A nanobody against a Myxococcota DUF7668 domain-containing protein

The starting design is a 116-residue nanobody that meets its target, a DUF7668 domain-containing protein from Myxococcota, through all three CDR loops. All structures and binding effects described here are inferred by computation, not observed in experiments.

Target sequence: MDVKLMGQVRRLIEDLAAGRYAAIAADGRAGRLTEAELRTAVEQYGRTLVPMPSDGERLVAIHEQTSQPDAVTLDVPLWTREEGRSDLTLSVTAIKQGEAYTVEVDDLHVL

Starting nanobody sequence: QVQLVESGGGLVRTGGSLRLSCAASGSISRYILRKWYRQAPGLQREWIATIGKFGTTKYASSVEGRFTGSRENEETVYLYLNNLEPEDTAVYYCEVSYLLRGESYWGQGTQVTVSS

The predicted pose of the binder on its target:
Amino acid sequence: MDVKLMGQVRRLIEDLAAGRYAAIAADGRAGRLTEAELRTAVEQYGRTLVPMPSDGERLVAIHEQTSQPDAVTLDVPLWTREEGRSDLTLSVTAIKQGEAYTVEVDDLHVL
Amino acid sequence: QVQLVESGGGLVRTGGSLRLSCAASGSISRYILRKWYRQAPGLQREWIATIGKFGTTKYASSVEGRFTGSRENEETVYLYLNNLEPEDTAVYYCEVSYLLRGESYWGQGTQVTVSS
């Protein structure tokens, strides 16, 4: 996985774990979700999100989009203090713009 | 593939209490939220409570402090209705849903009637 892409994914998870939903919504990373929807989903799951551990990157699944060549979707496993690796999964769309990536949350769900 | 049965409704006097049950079966592992709604005659269905996978609860302001949700297990949740008033008279429905996006399923409802 591209180091810059993983950096954006990790930053998103860190902001989620810190409860910075307003920042995620303000810079477009919430995608079609509102700040309230994102906060409610995380809170209703009912565990304490923590940052991805260093070895967690190898569990991220990437799916290319043939209809959008600069875009990929990712299934990102999350970790919680209470569970370690959780069944909670973050779905993300990433779009490459030059050398940078923008990321947006698509969904938060369990396996 | 998901089946829901609400139960526990009935006739109760003002100030009384009831326990409603919602039992889900089938392929339910992804449907981690249980939501309670109610619908009084002539009104729109009103959300009243959400019970998460690990028992975390959230309530509408209209029932907070009087109603308590709890989760027994993956299949069954309860809604304890306390200090009931005639305005609480409604059919109470349980919904199973995904955390954020996806389909949901509803039961047939259970009638609660609060008399003066």

Residues are numbered sequentially along each chain, not by an antibody scheme. The nanobody spans a target helix bearing Ala41, Gln44 and Tyr45 and a strand running from Asp106 to Val110. In CDR1, Ile32 rests on target Tyr45 and Val110, and Leu33 on Gln44. In CDR2, Thr50 meets target Gln44, Lys53 forms a salt bridge with Asp87, and Phe54 lies against Tyr45 and Arg47. In CDR3, Leu99 and Leu100 reach both helix and strand, while Arg101 hydrogen-bonds to the backbone of target Asp106 and leans on Asp107.

Every mutation is in the nanobody. Each variant is built on and compared with the reference, the best design so far, which is initially the starting design.

1. Y98R, in CDR3, increases predicted affinity. Neither tyrosine nor arginine holds a steady contact with the target here, so direct contacts do not explain the gain. Added positive charge may suit the acidic target surface near this loop. The variant becomes the reference.

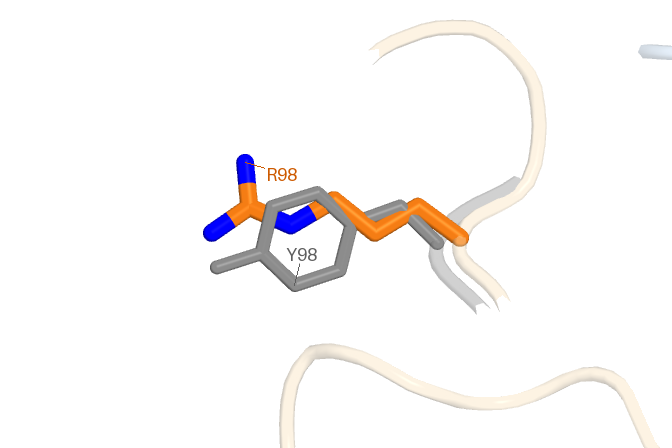
Y98R, with no target residue close enough to draw; close-ups show the old side chain in gray, the new one in orange and target residues in blue. Dashes in these pictures mark polar contacts in a single prediction; a bond that most other predictions lack is treated as absent in the text.

2. S29D, in CDR1, leaves predicted affinity essentially unchanged. Ser29 grazes target Val110 and Leu111, and aspartate grazes only Val110. A salt bridge appears between nanobody Arg98 and target Asp107 without evident benefit, and the reference stands.

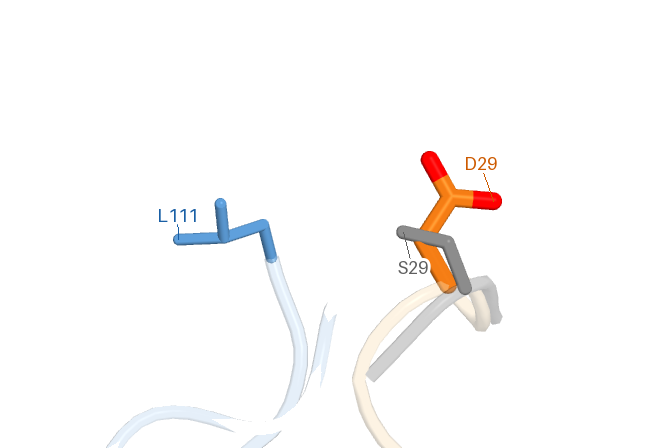
S29D beside target Leu111.

3. F54N in CDR2, combined with L100R in CDR3, sharply decreases predicted affinity. In the reference, Phe54 covers target Tyr45 and Arg47, while Leu100 sits among target Leu33, Glu37, Ala41, Asp107 and Leu108. The variant has no reliable modelled pose. Replacing two hydrophobic side chains with polar ones plausibly undermines packing, but their effects cannot be separated.

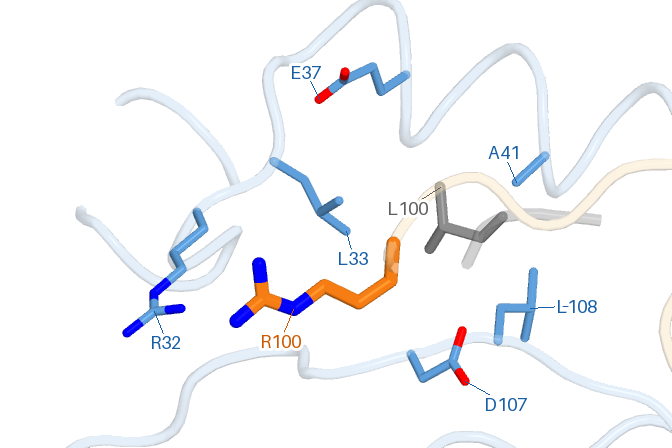
L100R, overlaid on the earlier design's pose, with target Leu33, Glu37, Ala41, Asp107 and Leu108.

4. With F54M and L99T together, predicted affinity decreases steeply. The variant cannot be placed confidently on the target. Methionine lacks the flat ring that Phe54 presents to target Tyr45, and threonine is shorter and more polar than Leu99, which contacts target Ala41, Gln44, Tyr45 and Leu108. Either mutation, or both, could be responsible.

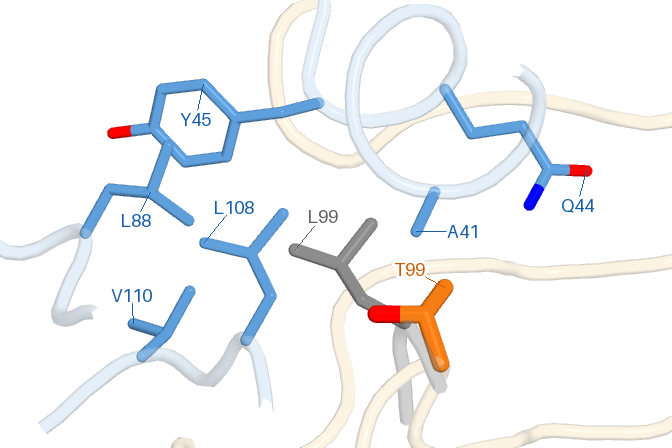
L99T, overlaid on the earlier design's pose, with target Ala41, Gln44, Tyr45 and Leu108.

5. T56P, in CDR2, produces a large decrease in predicted affinity. Thr56 only brushes target Gly46, yet the variant has no dependable pose. So marginal a contact cannot readily explain this; proline may instead distort the loop that carries Lys53 and Phe54.

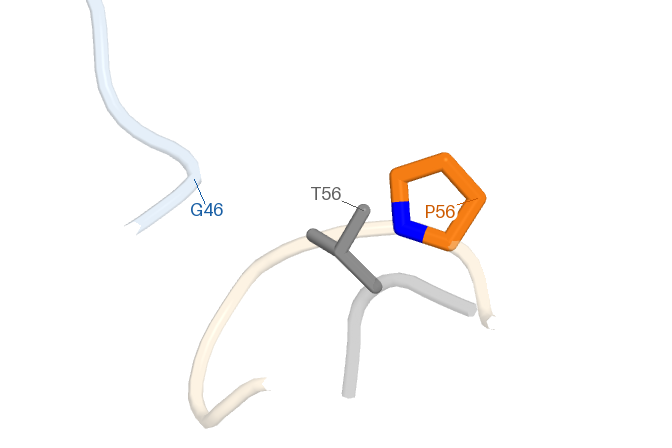
T56P, overlaid on the earlier design's pose, near target Gly46.

6. R30I, in CDR1, makes no appreciable difference to predicted affinity. Arg30 skims target Val110 and Leu111, whereas isoleucine settles against Val110. The hydrophobic pairing is chemically sensible but apparently adds little at this edge of the site, and it is not retained.

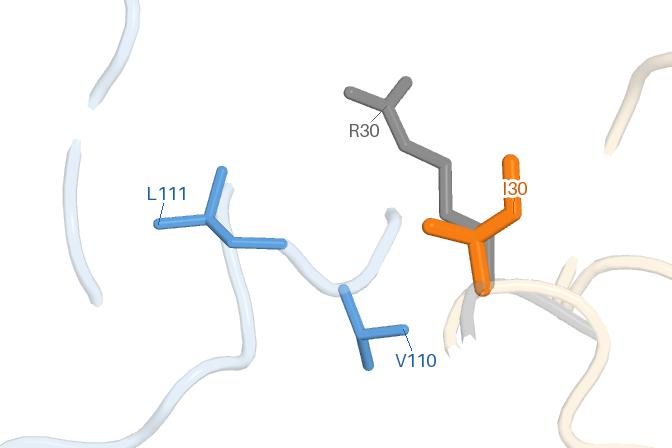
R30I with target Val110 and Leu111.

7. For L100H alone, predicted affinity decreases greatly. Histidine still meets target Leu33 and hydrogen-bonds to Asp107, but gives up leucine's packing against Glu37, Ala41 and Leu108. Its neighbors suffer too: Leu99 loses target Leu108, and Arg101 no longer leans on Asp107. A new hydrogen bond seems a poor exchange for nonpolar packing here.

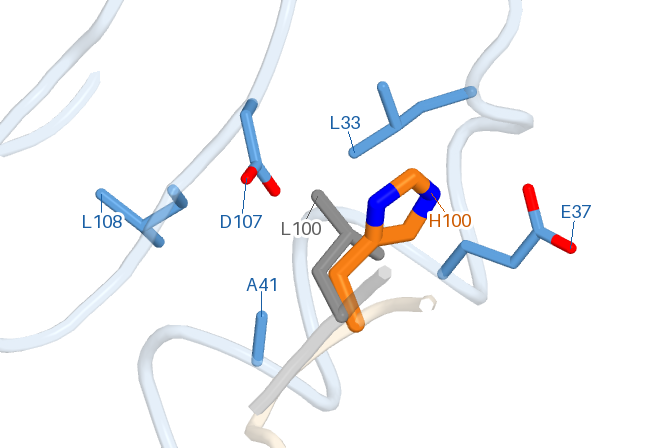
L100H among target Leu33, Glu37, Ala41, Asp107 and Leu108.

8. T56N increases predicted affinity. Where threonine only brushed target Gly46, asparagine hydrogen-bonds to the backbone of Gln44. Its short amide side chain appears well suited to the exposed backbone at this end of the helix. Nanobody Arg98 also gains a salt bridge with target Asp107. The variant, carrying Y98R and T56N, becomes the reference.

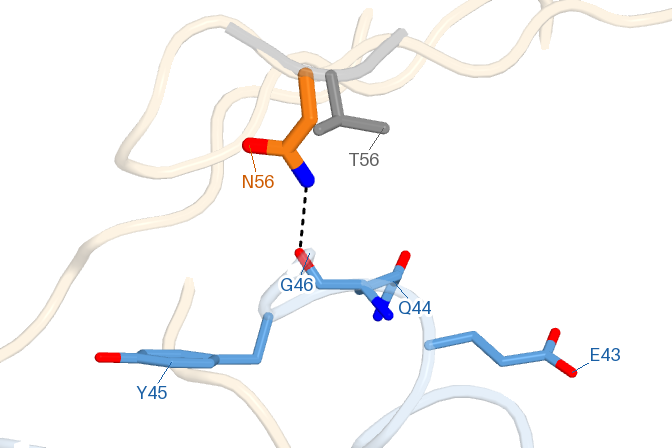
T56N with target Glu43, Gln44, Tyr45 and Gly46.

9. Under the reversion R98Y, predicted affinity holds about level. The salt bridge with target Asp107 disappears, and tyrosine makes no lasting contact in its place. The bridge therefore seems dispensable, and arginine's earlier advantage is not evident with Asn56 present. The reference keeps Arg98.

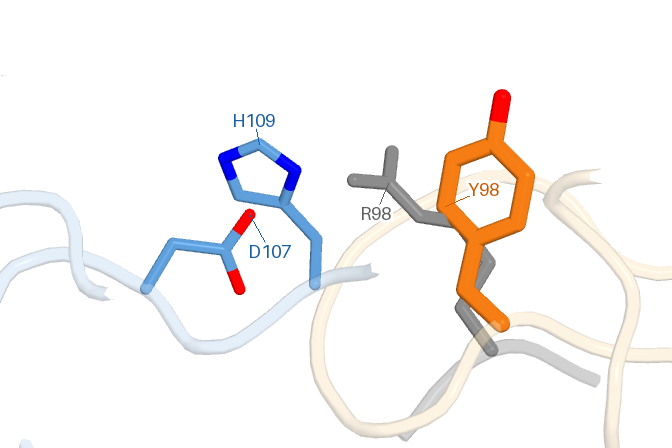
R98Y near target Asp107 and His109.

10. L33H, in CDR1, decreases predicted affinity markedly. Nanobody Leu33 lies against target Gln44, and with histidine there no trustworthy pose emerges. A rigid, polar ring may fit poorly where an aliphatic side chain meets the helix.

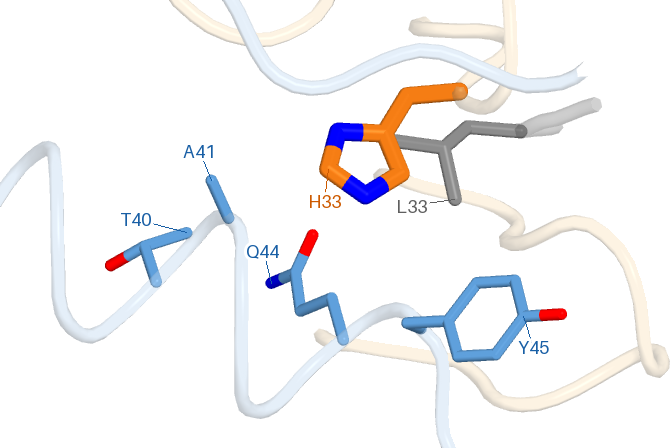
L33H facing target Thr40, Ala41, Gln44 and Tyr45.

11. R98I decreases predicted affinity. Isoleucine makes no steady target contact, and both the bridge to target Asp107 and the hydrogen bond from Arg101 to the Asp106 backbone are lost. Since tyrosine gives up the bridge without penalty, the likelier cause is that beta-branched isoleucine shifts CDR3 and displaces Arg101.

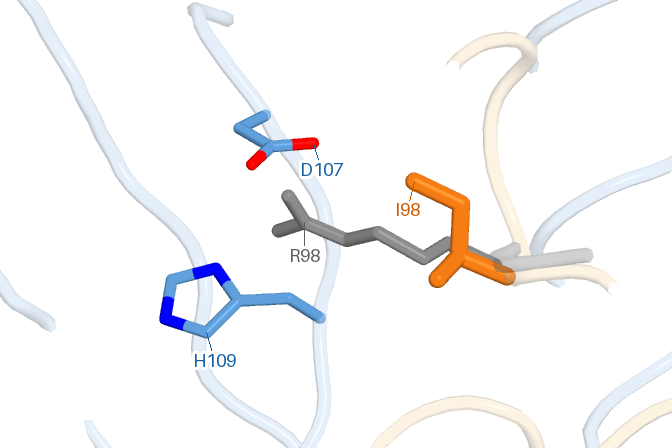
R98I near target Asp107 and His109.

12. A large decrease in predicted affinity follows L99F. Phenylalanine keeps leucine's contacts with target Gln44, Tyr45 and Leu108 and reaches Leu88 and His109, but loses Ala41. The Arg98 salt bridge also breaks. The ring may be too bulky to seat between helix and strand, despite its wider reach.

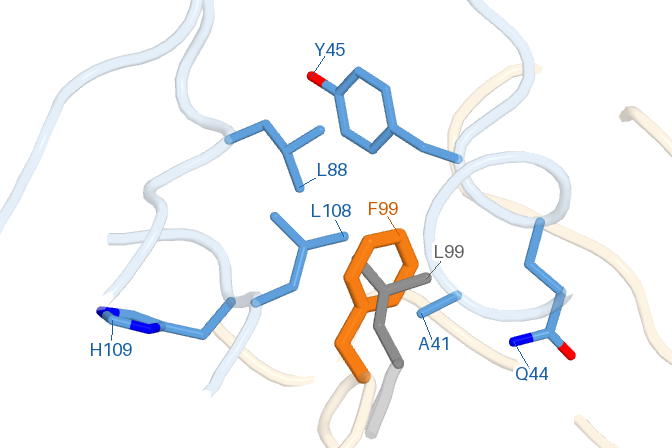
L99F among target Ala41, Gln44, Tyr45, Leu88, Leu108 and His109.

13. Pairing L33I with N56E decreases predicted affinity. Isoleucine preserves the packing against target Gln44, but glutamate trades the backbone hydrogen bond for glancing contacts from Gln44 to Arg47. Arg101 also loses its bond to target Asp106, although Arg30 gains packing against target His109 and Lys53 against Tyr45. The lost hydrogen bonds are a plausible cause, but neither mutation is tested alone.

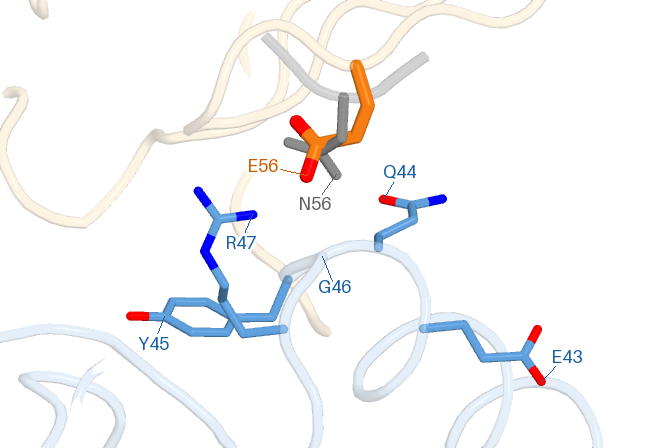
N56E with target Gln44, Tyr45, Gly46 and Arg47.

14. T50I, in CDR2, has little effect on predicted affinity. Threonine makes only light contact with target Gln44 in this reference, and isoleucine packs against it more fully. As at position 30, extra nonpolar contact brings no clear return, and the reference stands.

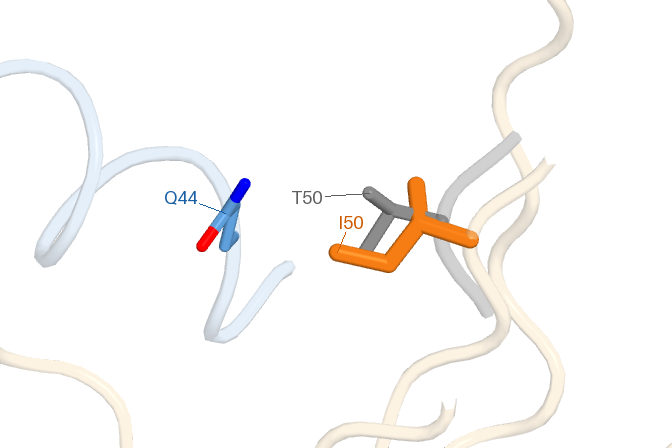
T50I beside target Gln44.

15. When S29D is combined with S97A in CDR3, predicted affinity increases. Aspartate grazes target Leu111 as well as the Val110 that serine touched, while position 97 has no steady target contact before or after. These contacts do not explain the gain. S29D alone was neutral in an earlier background, hinting at an indirect role for Ala97, but S97A is never isolated. Both mutations enter the reference.

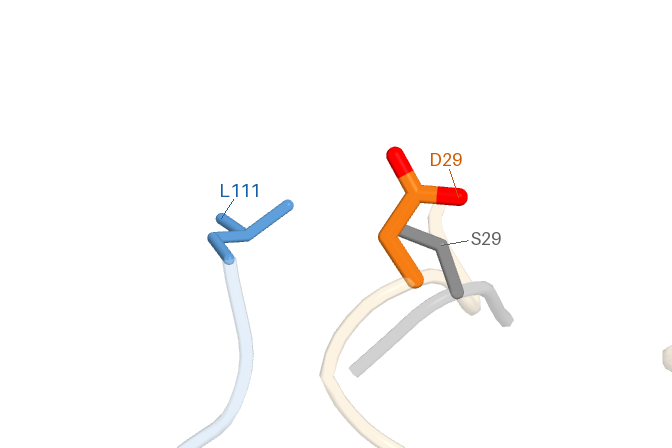
S29D beside target Leu111.

16. D29S together with S104G in CDR3 leaves predicted affinity much as it was. Serine gives up the faint contact with target Leu111, and neither residue at position 104 engages the target steadily. Phe54 also loses a contact that it makes with target Glu83 in the reference. Asp29 thus appears nonessential, unless Gly104 compensates. The reference is unchanged.

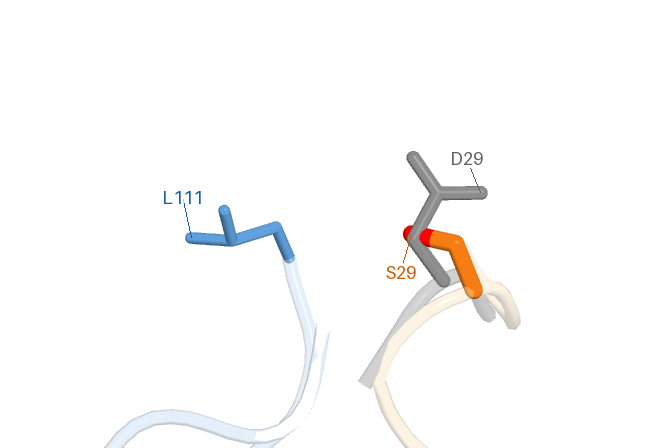
D29S beside target Leu111.

17. Predicted affinity is also about the same with R30Q. Arg30 only skirts target His109 and Val110, whereas glutamine packs against Val110 and hydrogen-bonds to its backbone. Elsewhere, Thr50 gains packing against target Gln44 and Phe54 loses Glu83. The changes may offset one another, or simply matter little. Arg30 stays.

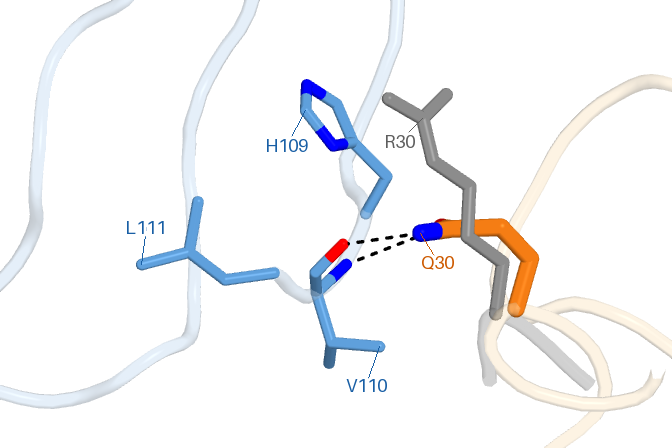
R30Q with target His109, Val110 and Leu111.

18. R30I combined with N56M strongly decreases predicted affinity. Ile30 makes only slight contact with target Val110 and Leu111. Methionine rests on target Gln44 but cannot replace asparagine's hydrogen bond, and CDR2 also loses the Lys53 bridge to target Asp87 and the Phe54 contact with Glu83. Because R30I alone was neutral in an earlier background, N56M is the likelier cause, though it is not isolated.

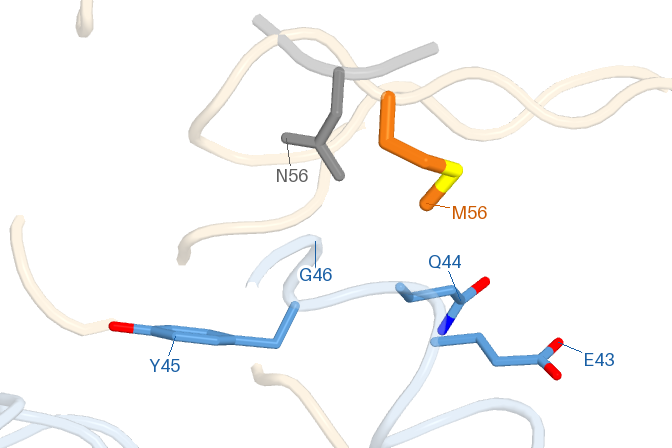
N56M with target Glu43, Gln44, Tyr45 and Gly46.

The best design overall is variant 15, which carries S29D, T56N, S97A and Y98R. Its predicted affinity is far higher than that of the starting design, and its interface is modelled with confidence.

Final nanobody sequence: QVQLVESGGGLVRTGGSLRLSCAASGSIDRYILRKWYRQAPGLQREWIATIGKFGNTKYASSVEGRFTGSRENEETVYLYLNNLEPEDTAVYYCEVARLLRGESYWGQGTQVTVSS

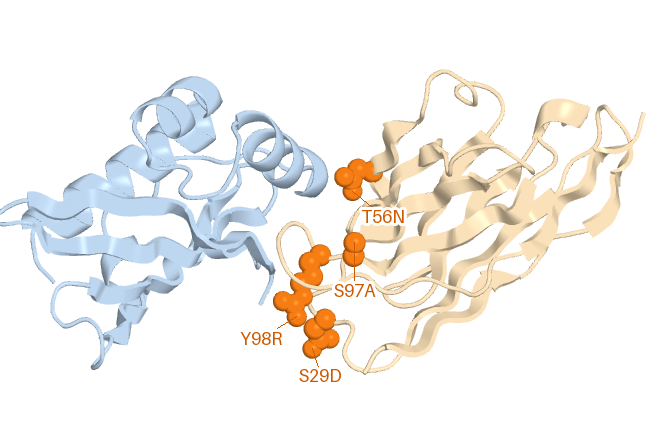
The final complex, with the target in pale blue, the nanobody in pale orange and side chains that differ from the start as orange spheres.

Against this target, the predictions favor a compact aliphatic core: nanobody Leu99 and Leu100 bridging target Ala41 and Leu108, with nanobody Leu33 against Gln44. Ile32, never varied, adds packing on target Tyr45 and Val110. Phe54 against target Tyr45, Arg47 and Glu83 also appears worth keeping, although it is only replaced in double mutants.

Around that core, the predictions favor well-placed polar groups: a short amide at position 56 for the backbone of target Gln44, with Lys53 paired to Asp87 and Arg101 bonded to the Asp106 backbone. Position 98 accepts arginine or tyrosine, and Ala97 may help indirectly. Positions 29, 30 and 50 are comparatively tolerant, and added contact there yields little on its own.

The predictions disfavor histidine at 33 or 100, a bulky ring at 99, isoleucine at 98 and proline at 56. Less certainly, they also disfavor longer side chains at 56 that forfeit the backbone hydrogen bond.